SarZ is a helix-turn-helix transcriptional regulator from Bacillota. The site of interest takes in a helix end and the loop after it, along with helices later in the chain and the C-terminal tail. Our binder is a 113-residue nanobody, with residues numbered sequentially along each chain. Every structure and binding effect here is computed, and none has been measured.

Target sequence: MDYSLLAGQLLNVQANLLQVPAYQQLSKMVRGELFVLNYLATHETAIHPKELSKKMAVSTARITSLLHHMEEKGLIARSSDLSDNRQIFVRLTENGVNAIQKARAEVISRVSSLLEALGPEDAREYIRIQEKILDNFLGNS

Starting binder: QVQLQESGGGLVQPGGSLRLSCAASGTILKYSWLGWYRQAPGKERELVASILYRHSTKYAESVEGRFTISRDNVKNTLYLQMNSLKPEDTAMYYCRDIDTGSWGQGTQVTVSS

Co-folded model of the target and the binder:
Amino acid sequence: MDYSLLAGQLLNVQANLLQVPAYQQLSKMVRGELFVLNYLATHETAIHPKELSKKMAVSTARITSLLHHMEEKGLIARSSDLSDNRQIFVRLTENGVNAIQKARAEVISRVSSLLEALGPEDAREYIRIQEKILDNFLGNS
Amino acid sequence: QVQLQESGGGLVQPGGSLRLSCAASGTILKYSWLGWYRQAPGKERELVASILYRHSTKYAESVEGRFTISRDNVKNTLYLQMNSLKPEDTAMYYCRDIDTGSWGQGTQVTVSS
Repeated sequence: MDYSLLAGQLLNVQANLLQVPAYQQLSKMVRGELFVLNYLATHETAIHPKELSKKMAVSTARITSLLHHMEEKGLIARSSDLSDNRQIFVRLTENGVNAIQKARAEVISRVSSLLEALGPEDAREYIRIQEKILDNFLGNS
Repeated sequence: QVQLQESGGGLVQPGGSLRLSCAASGTILKYSWLGWYRQAPGKERELVASILYRHSTKYAESVEGRFTISRDNVKNTLYLQMNSLKPEDTAMYYCRDIDTGSWGQGTQVTVSS
């Protein structure tokens, strides 16, 4: 098997996928405000802003600005009252939980037509292949 | 369509334990965002615990340290292990696929002395 040949083919195919609306919707979930909302909803109840900067691979200044805007919108709150520690943690508000649930539903709705076009067998296989990549690089959970 | 069926509820004394199960059909639970909710008489349903593949489990503050959510991907079943049960844990317990909004029919948990 010539994996260099396949890698070239994959690169060329993927260059055009960013024009597909479903992929554009999926890309919103991995950056910015939606990433923070989704991460807090699915991973941890609270997180230190520096950890978000690390996970998102963006500067602490950008994270500070992003969190400030999200707090102004009422989507997150800072928690500094639980101890005498100087650490500040970020958590979702009730509005933040509702916002991410709504955003996920919209992404799911738009991606559903893509998966339907693949058909049931290919749609399931697509998810299985993505899982296989995760298992090989991140290990089984 | 996702179909969810809870079991394992019952009557238990304070300090006791129960294990709730949620069997699923029509989907593979492994990749779904799943949760246990409960509704006490006169109250709204509240999230008790949630789980998503390769993500941390989450718990309501009132049950943290006492309840454990887990999933068996071979049996396609979601679990809630409930330890150190208190009278305030008395409620109808539901499993849910959070993204689709699908609910099970519920299983009653009653904690009384």

Each candidate carries mutations in the binder and is compared with the parent sequence, meaning the best design so far.

Problem: Is R54→M/S56→Q harmful or helpful to the complex with the target?

Solution: Neither; it is predicted to be roughly neutral, so the parent stays. In CDR2, R54 forms a salt bridge with target D135 and hydrogen-bonds to the backbone of L134 and G139. Methionine only grazes target L134 and L138, and binder H55 loses its packing on target T42 and H43. Q56 keeps serine's packing on H43 and adds a hydrogen bond there, which may offset the losses.

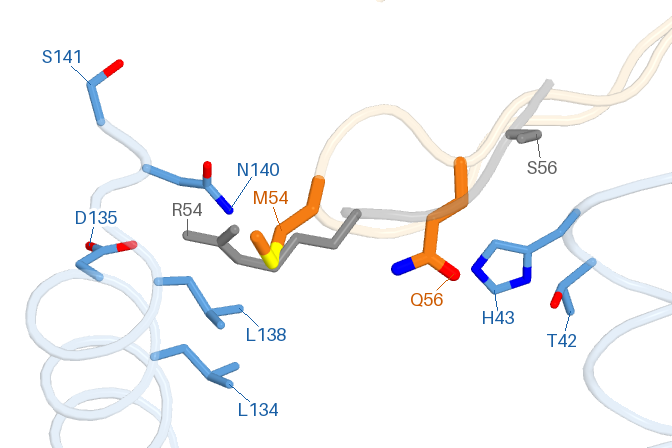
R54→M/S56→Q near target H43, L134 and D135, with old side chains gray, new ones orange and target residues blue. In every panel, a dashed line is a polar contact in that particular model; the text follows the consensus of the predictions, so the two can differ.

Problem: Does the K58→N variant weaken or strengthen the association of the binder with the target?

Solution: It weakens it sharply in the prediction, leaving no reliable pose. K58, in CDR2, packs against target H43 and hydrogen-bonds to the backbone of L40 and A41. Exposed carbonyls at a helix end suit a positive amine, and asparagine is probably too short to reach them, besides being uncharged.

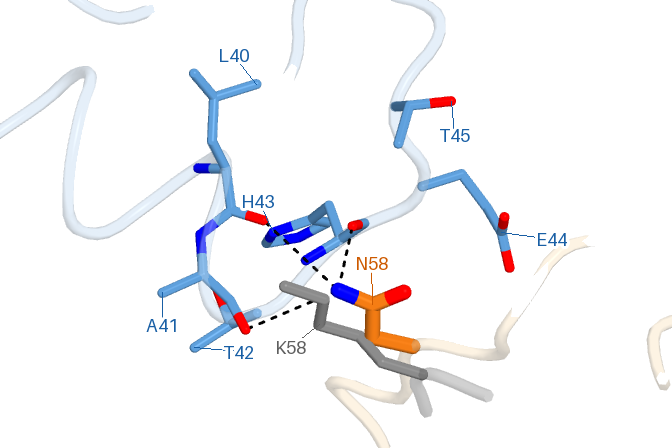
K58→N beside target L40, A41 and H43.

Problem: Is W33→L/R54→Q a neutral change as far as binding goes?

Solution: No, it is predicted to be very detrimental, and the binder cannot be placed with confidence. W33, in CDR1, lays its broad ring against target A41, T42 and R104. Leucine offers less surface, while glutamine cannot form R54's salt bridge. Either could be responsible.

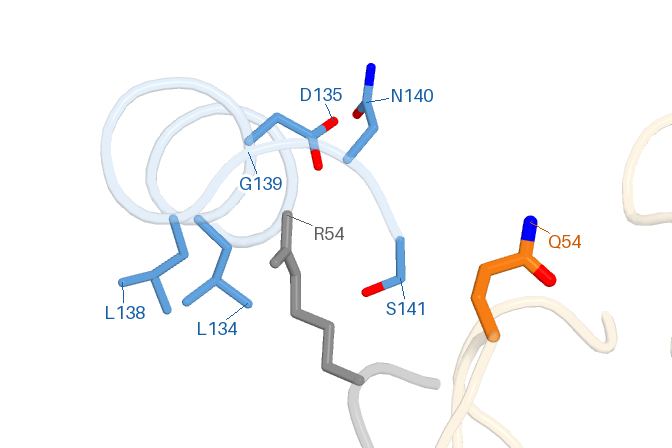
R54→Q, laid onto the parent's pose, near target L134, D135 and G139.

Problem: Does R54→W/K58→Q strengthen the binding of the binder to the target?

Solution: No, predicted binding gets much weaker, with no convincing pose. The mutations remove the positive charges facing target D135 and the L40 and A41 backbone. Given the earlier asparagine result, losing K58 might be enough by itself.

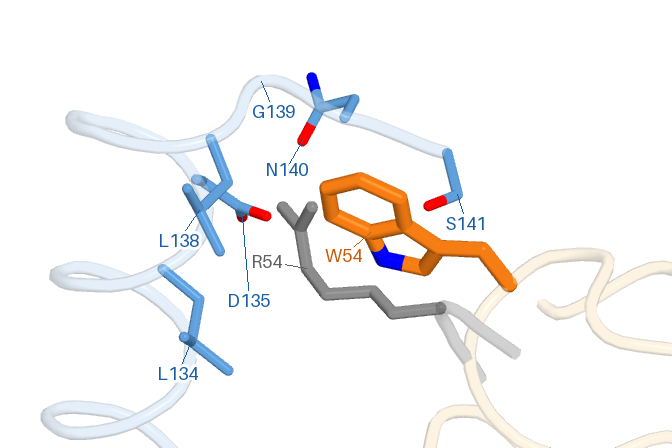
R54→W, laid onto the parent's pose, near target L134, D135 and L138.

Problem: Is W33→L/Y53→N harmful or helpful to the complex?

Solution: Very harmful, according to the model, which finds no dependable arrangement. The tryptophan ring against target A41, T42 and R104 goes, as does the CDR2 tyrosine that hydrogen-bonds to D135. W33→L features in both this setback and an earlier one, but never alone.

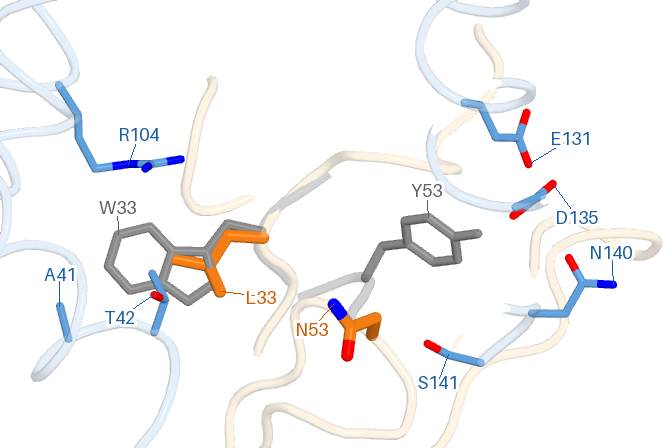
W33→L/Y53→N, laid onto the parent's pose, near target A41, T42, R104 and D135.

Problem: Does Y31→L/R54→L weaken or strengthen the association?

Solution: It is predicted to weaken it greatly, and the pose becomes uncertain. Y31, in CDR1, rests on target I127 and E131. Leucine keeps some hydrophobic character there but lacks the flat ring, and at 54 it has no charge for target D135. We cannot separate the effects.

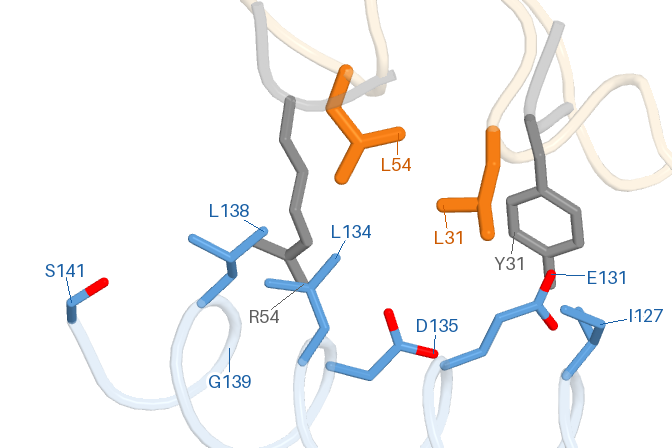
Y31→L/R54→L near target I127, E131, L134 and D135.

Problem: Is T57→Y a neutral change for binding?

Solution: No, it is predicted to be beneficial, and this candidate becomes the parent sequence. Threonine at this CDR2 position just brushes target H43, and tyrosine only skims T42 and H43, so direct contact does not explain the gain.

The neighbors do shift. Binder R54 gains packing on target L138, and S56 a hydrogen bond to H43. Meanwhile, the hydrogen bonds from Y53 to target D135 and from R54 to the L134 backbone disappear, as does H55's packing on T42. The larger ring may change how the loop sits.

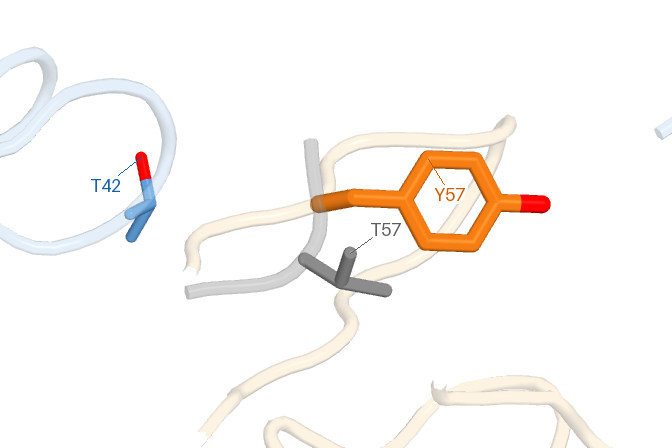
T57→Y beside target T42.

Problem: Does Y53→L strengthen binding?

Solution: No, modelled binding gets weaker. In the new parent, Y53 packs against target E131, whereas leucine makes no lasting contact. The longer, flatter tyrosine probably reaches a surface that leucine cannot.

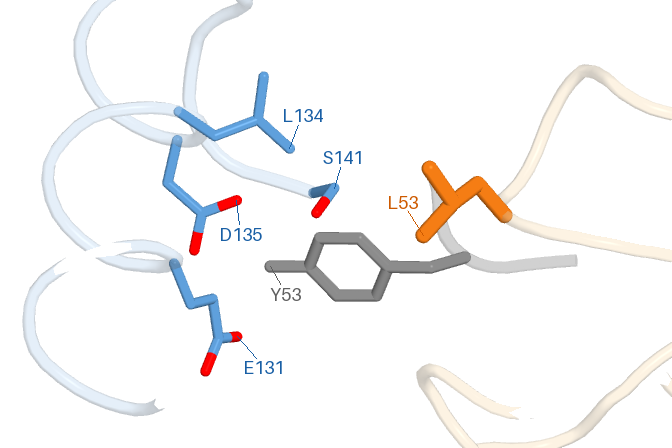
Y53→L near target E131, L134 and D135.

Problem: Is L52→Y harmful or helpful to the complex?

Solution: Neither; the computed effect is about neutral, and the parent keeps leucine. This CDR2 residue packs on target T42, and tyrosine extends the contact to H43. Binder R54 also gains a hydrogen bond to target S141, and K58 gains packing on T45. Extra contacts do not necessarily make a better design.

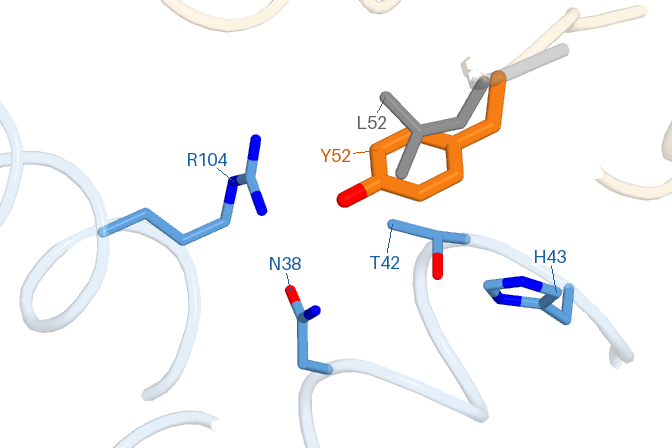
L52→Y near target T42, H43 and R104.

Problem: Does H55→N/S56→T weaken or strengthen the association?

Solution: It strengthens it in the prediction, and both mutations join Y57 in the parent sequence. H55 had been resting on target S141, while asparagine has no persistent partner. T56 still packs on target H43 but lacks serine's hydrogen bond. These losses do not explain the improvement. A more favorable CDR2 shape is possible, though neither mutation can be credited individually.

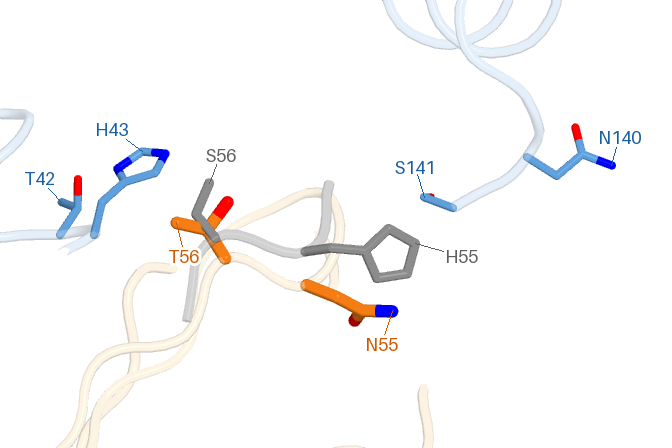
H55→N/S56→T near target T42, H43 and S141.

Problem: Is R54→N a neutral change for binding?

Solution: No, it is expected to be highly detrimental, with no trustworthy pose. R54 now pairs with target D135, hydrogen-bonds to the backbone of L138 and G139, and packs on L138 and S141. Asparagine lacks both its reach and its charge. Since long, neutral methionine was tolerated alongside Q56 in the starting design, reach may matter as well as charge.

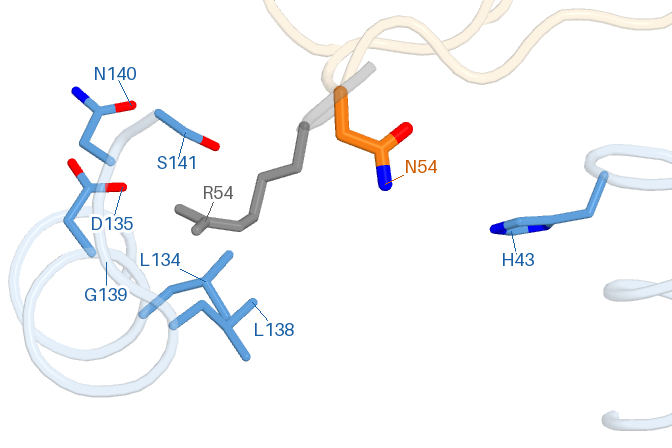
R54→N near target D135, L138, G139 and S141.

Problem: Does K58→F/R96→T strengthen binding?

Solution: No, predicted binding falls steeply. Phenylalanine packs on target H43, E44 and T45 but cannot donate lysine's hydrogen bonds to the L40 and A41 backbone. In CDR3, threonine gives up R96's glancing contact with target Q101, and binder E61 in the framework loses its salt bridge to target R91. K58 is the likelier cause, although this pair does not isolate it.

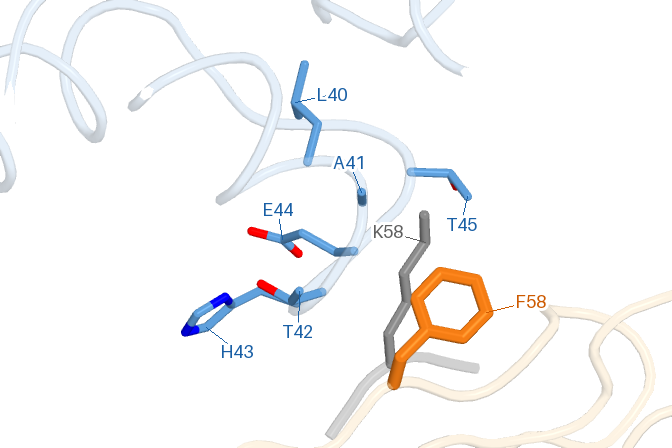
K58→F beside target L40, A41, H43, E44 and T45.

Problem: Is Y31→D/K58→N harmful or helpful to the complex?

Solution: Strongly harmful in the model, which cannot settle on a pose. Y31 now hydrogen-bonds to target E131 as well as packing on it and I127, so aspartate would put like charges close together. K58→N was already damaging alone in the starting design, leaving aspartate's share unclear.

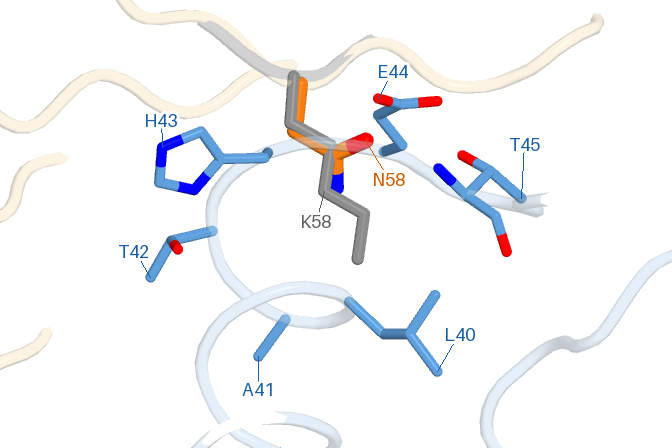
K58→N, laid onto the parent's pose, near target L40, A41 and H43.

Problem: Does K58→D weaken or strengthen the association?

Solution: It weakens it drastically in the prediction, and no credible pose remains. Lysine hydrogen-bonds to the target's L40 and A41 backbone and lies along A41 through E44. Aspartate is short and cannot donate those bonds, and its negative charge is probably unwelcome near carbonyls and E44.

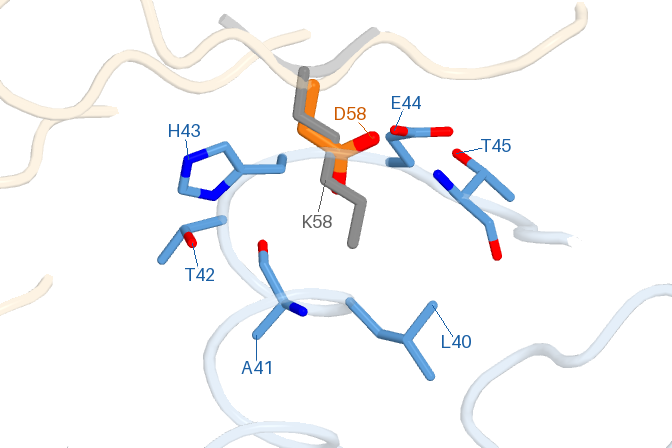
K58→D, laid onto the parent's pose, near target L40, A41 and E44.

Problem: Is T56→Y/K58→L a neutral change for binding?

Solution: No, it is computed to be very detrimental. Y56 packs on target H43 as threonine does, and L58 packs on A41, T42, E44 and T45. However, lysine's backbone hydrogen bonds are gone, and binder R54 loses its packing on target L138. As with phenylalanine, packing seems a poor substitute for the amine, though Y56 may contribute.

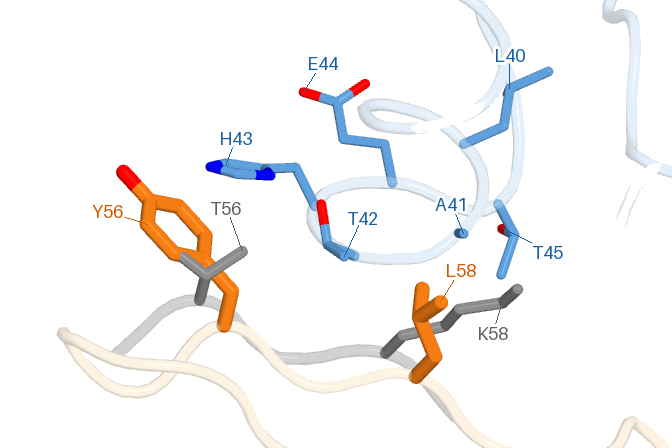
T56→Y/K58→L near target L40, A41, H43 and E44.

Problem: Does Y53→H strengthen binding?

Solution: No, binding is predicted to weaken. In this parent, Y53 hydrogen-bonds to target E131 and packs on E131 and L134. Histidine preserves the E131 interactions but misses L134, and binder R54 again loses its packing on target L138. As the leucine result also suggests, tyrosine's size appears useful here.

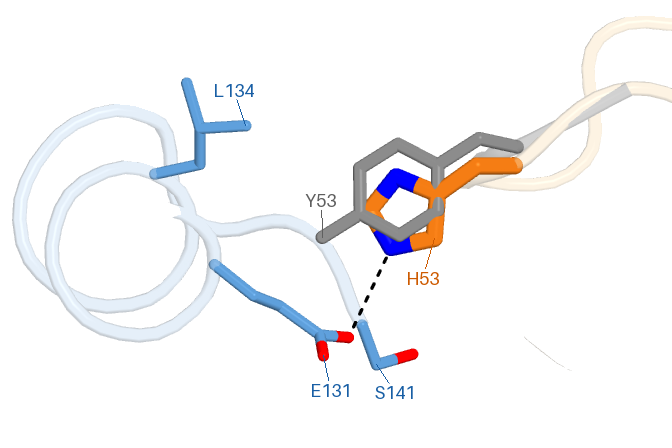
Y53→H near target E131 and L134.

Problem: Is Y31→G/Y57→F harmful or helpful to the complex?

Solution: Severely harmful in the prediction, with no well-supported pose. Glycine removes the whole side chain that meets target I127 and E131, and may loosen CDR1. Phenylalanine removes only a hydroxyl from a residue that hardly meets target T42 and H43. Y31→G is the more plausible cause, but it is not tested alone.

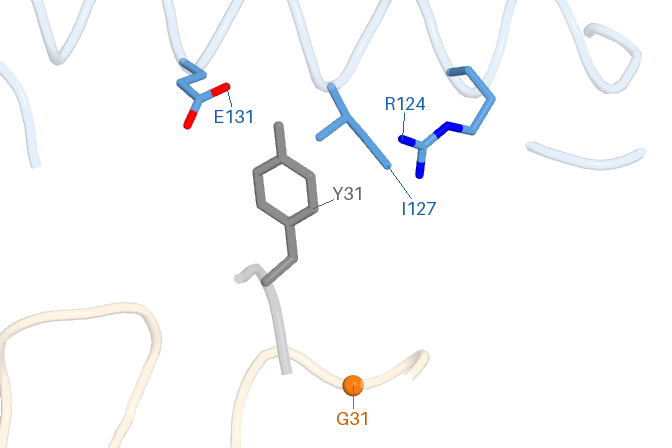
Y31→G, laid onto the parent's pose, near target R124, I127 and E131.

The best design overall carries H55→N/S56→T/T57→Y. It is predicted to bind far better than the starting nanobody, with moderate confidence in the modelled interface.

Final binder: QVQLQESGGGLVQPGGSLRLSCAASGTILKYSWLGWYRQAPGKERELVASILYRNTYKYAESVEGRFTISRDNVKNTLYLQMNSLKPEDTAMYYCRDIDTGSWGQGTQVTVSS

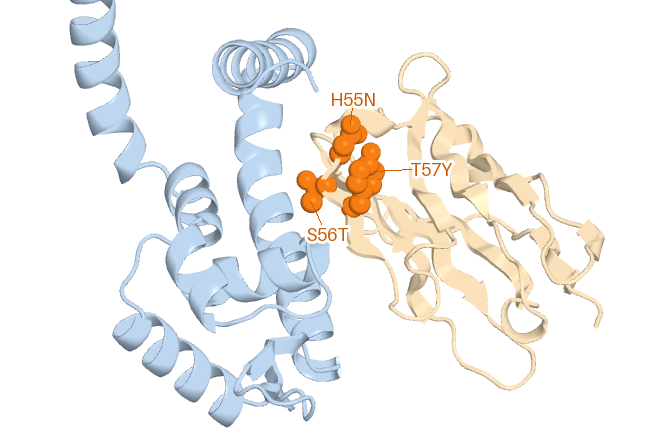
The final complex, with the target pale blue, the binder pale orange and side chains that differ from the start as orange spheres.

So what does SarZ want from a binder? The predictions most clearly favor lysine at binder position 58, long and positive enough to meet the target's L40 and A41 backbone. They favor a long side chain at 54, with arginine serving target D135 and the nearby backbone, and tyrosine at 53 against target E131 and L134. Binder Y31, on target I127 and E131, and W33, on A41, T42 and R104, also look worth keeping, although they are only changed alongside other mutations.

Around that core, the modelled interface has salt bridges from binder K30, E61 and D99 to target E131, R91 and R104, respectively, and a backbone hydrogen bond from binder Y59 to target T45. Position 52 accepts leucine or tyrosine. The predicted gains come from tyrosine at 57 and the N55/T56 pair, which touch the target only modestly and may work through loop shape. The predictions argue against replacing K58, shortening R54 to asparagine, or shrinking the aromatic side chains at 31, 33 and 53.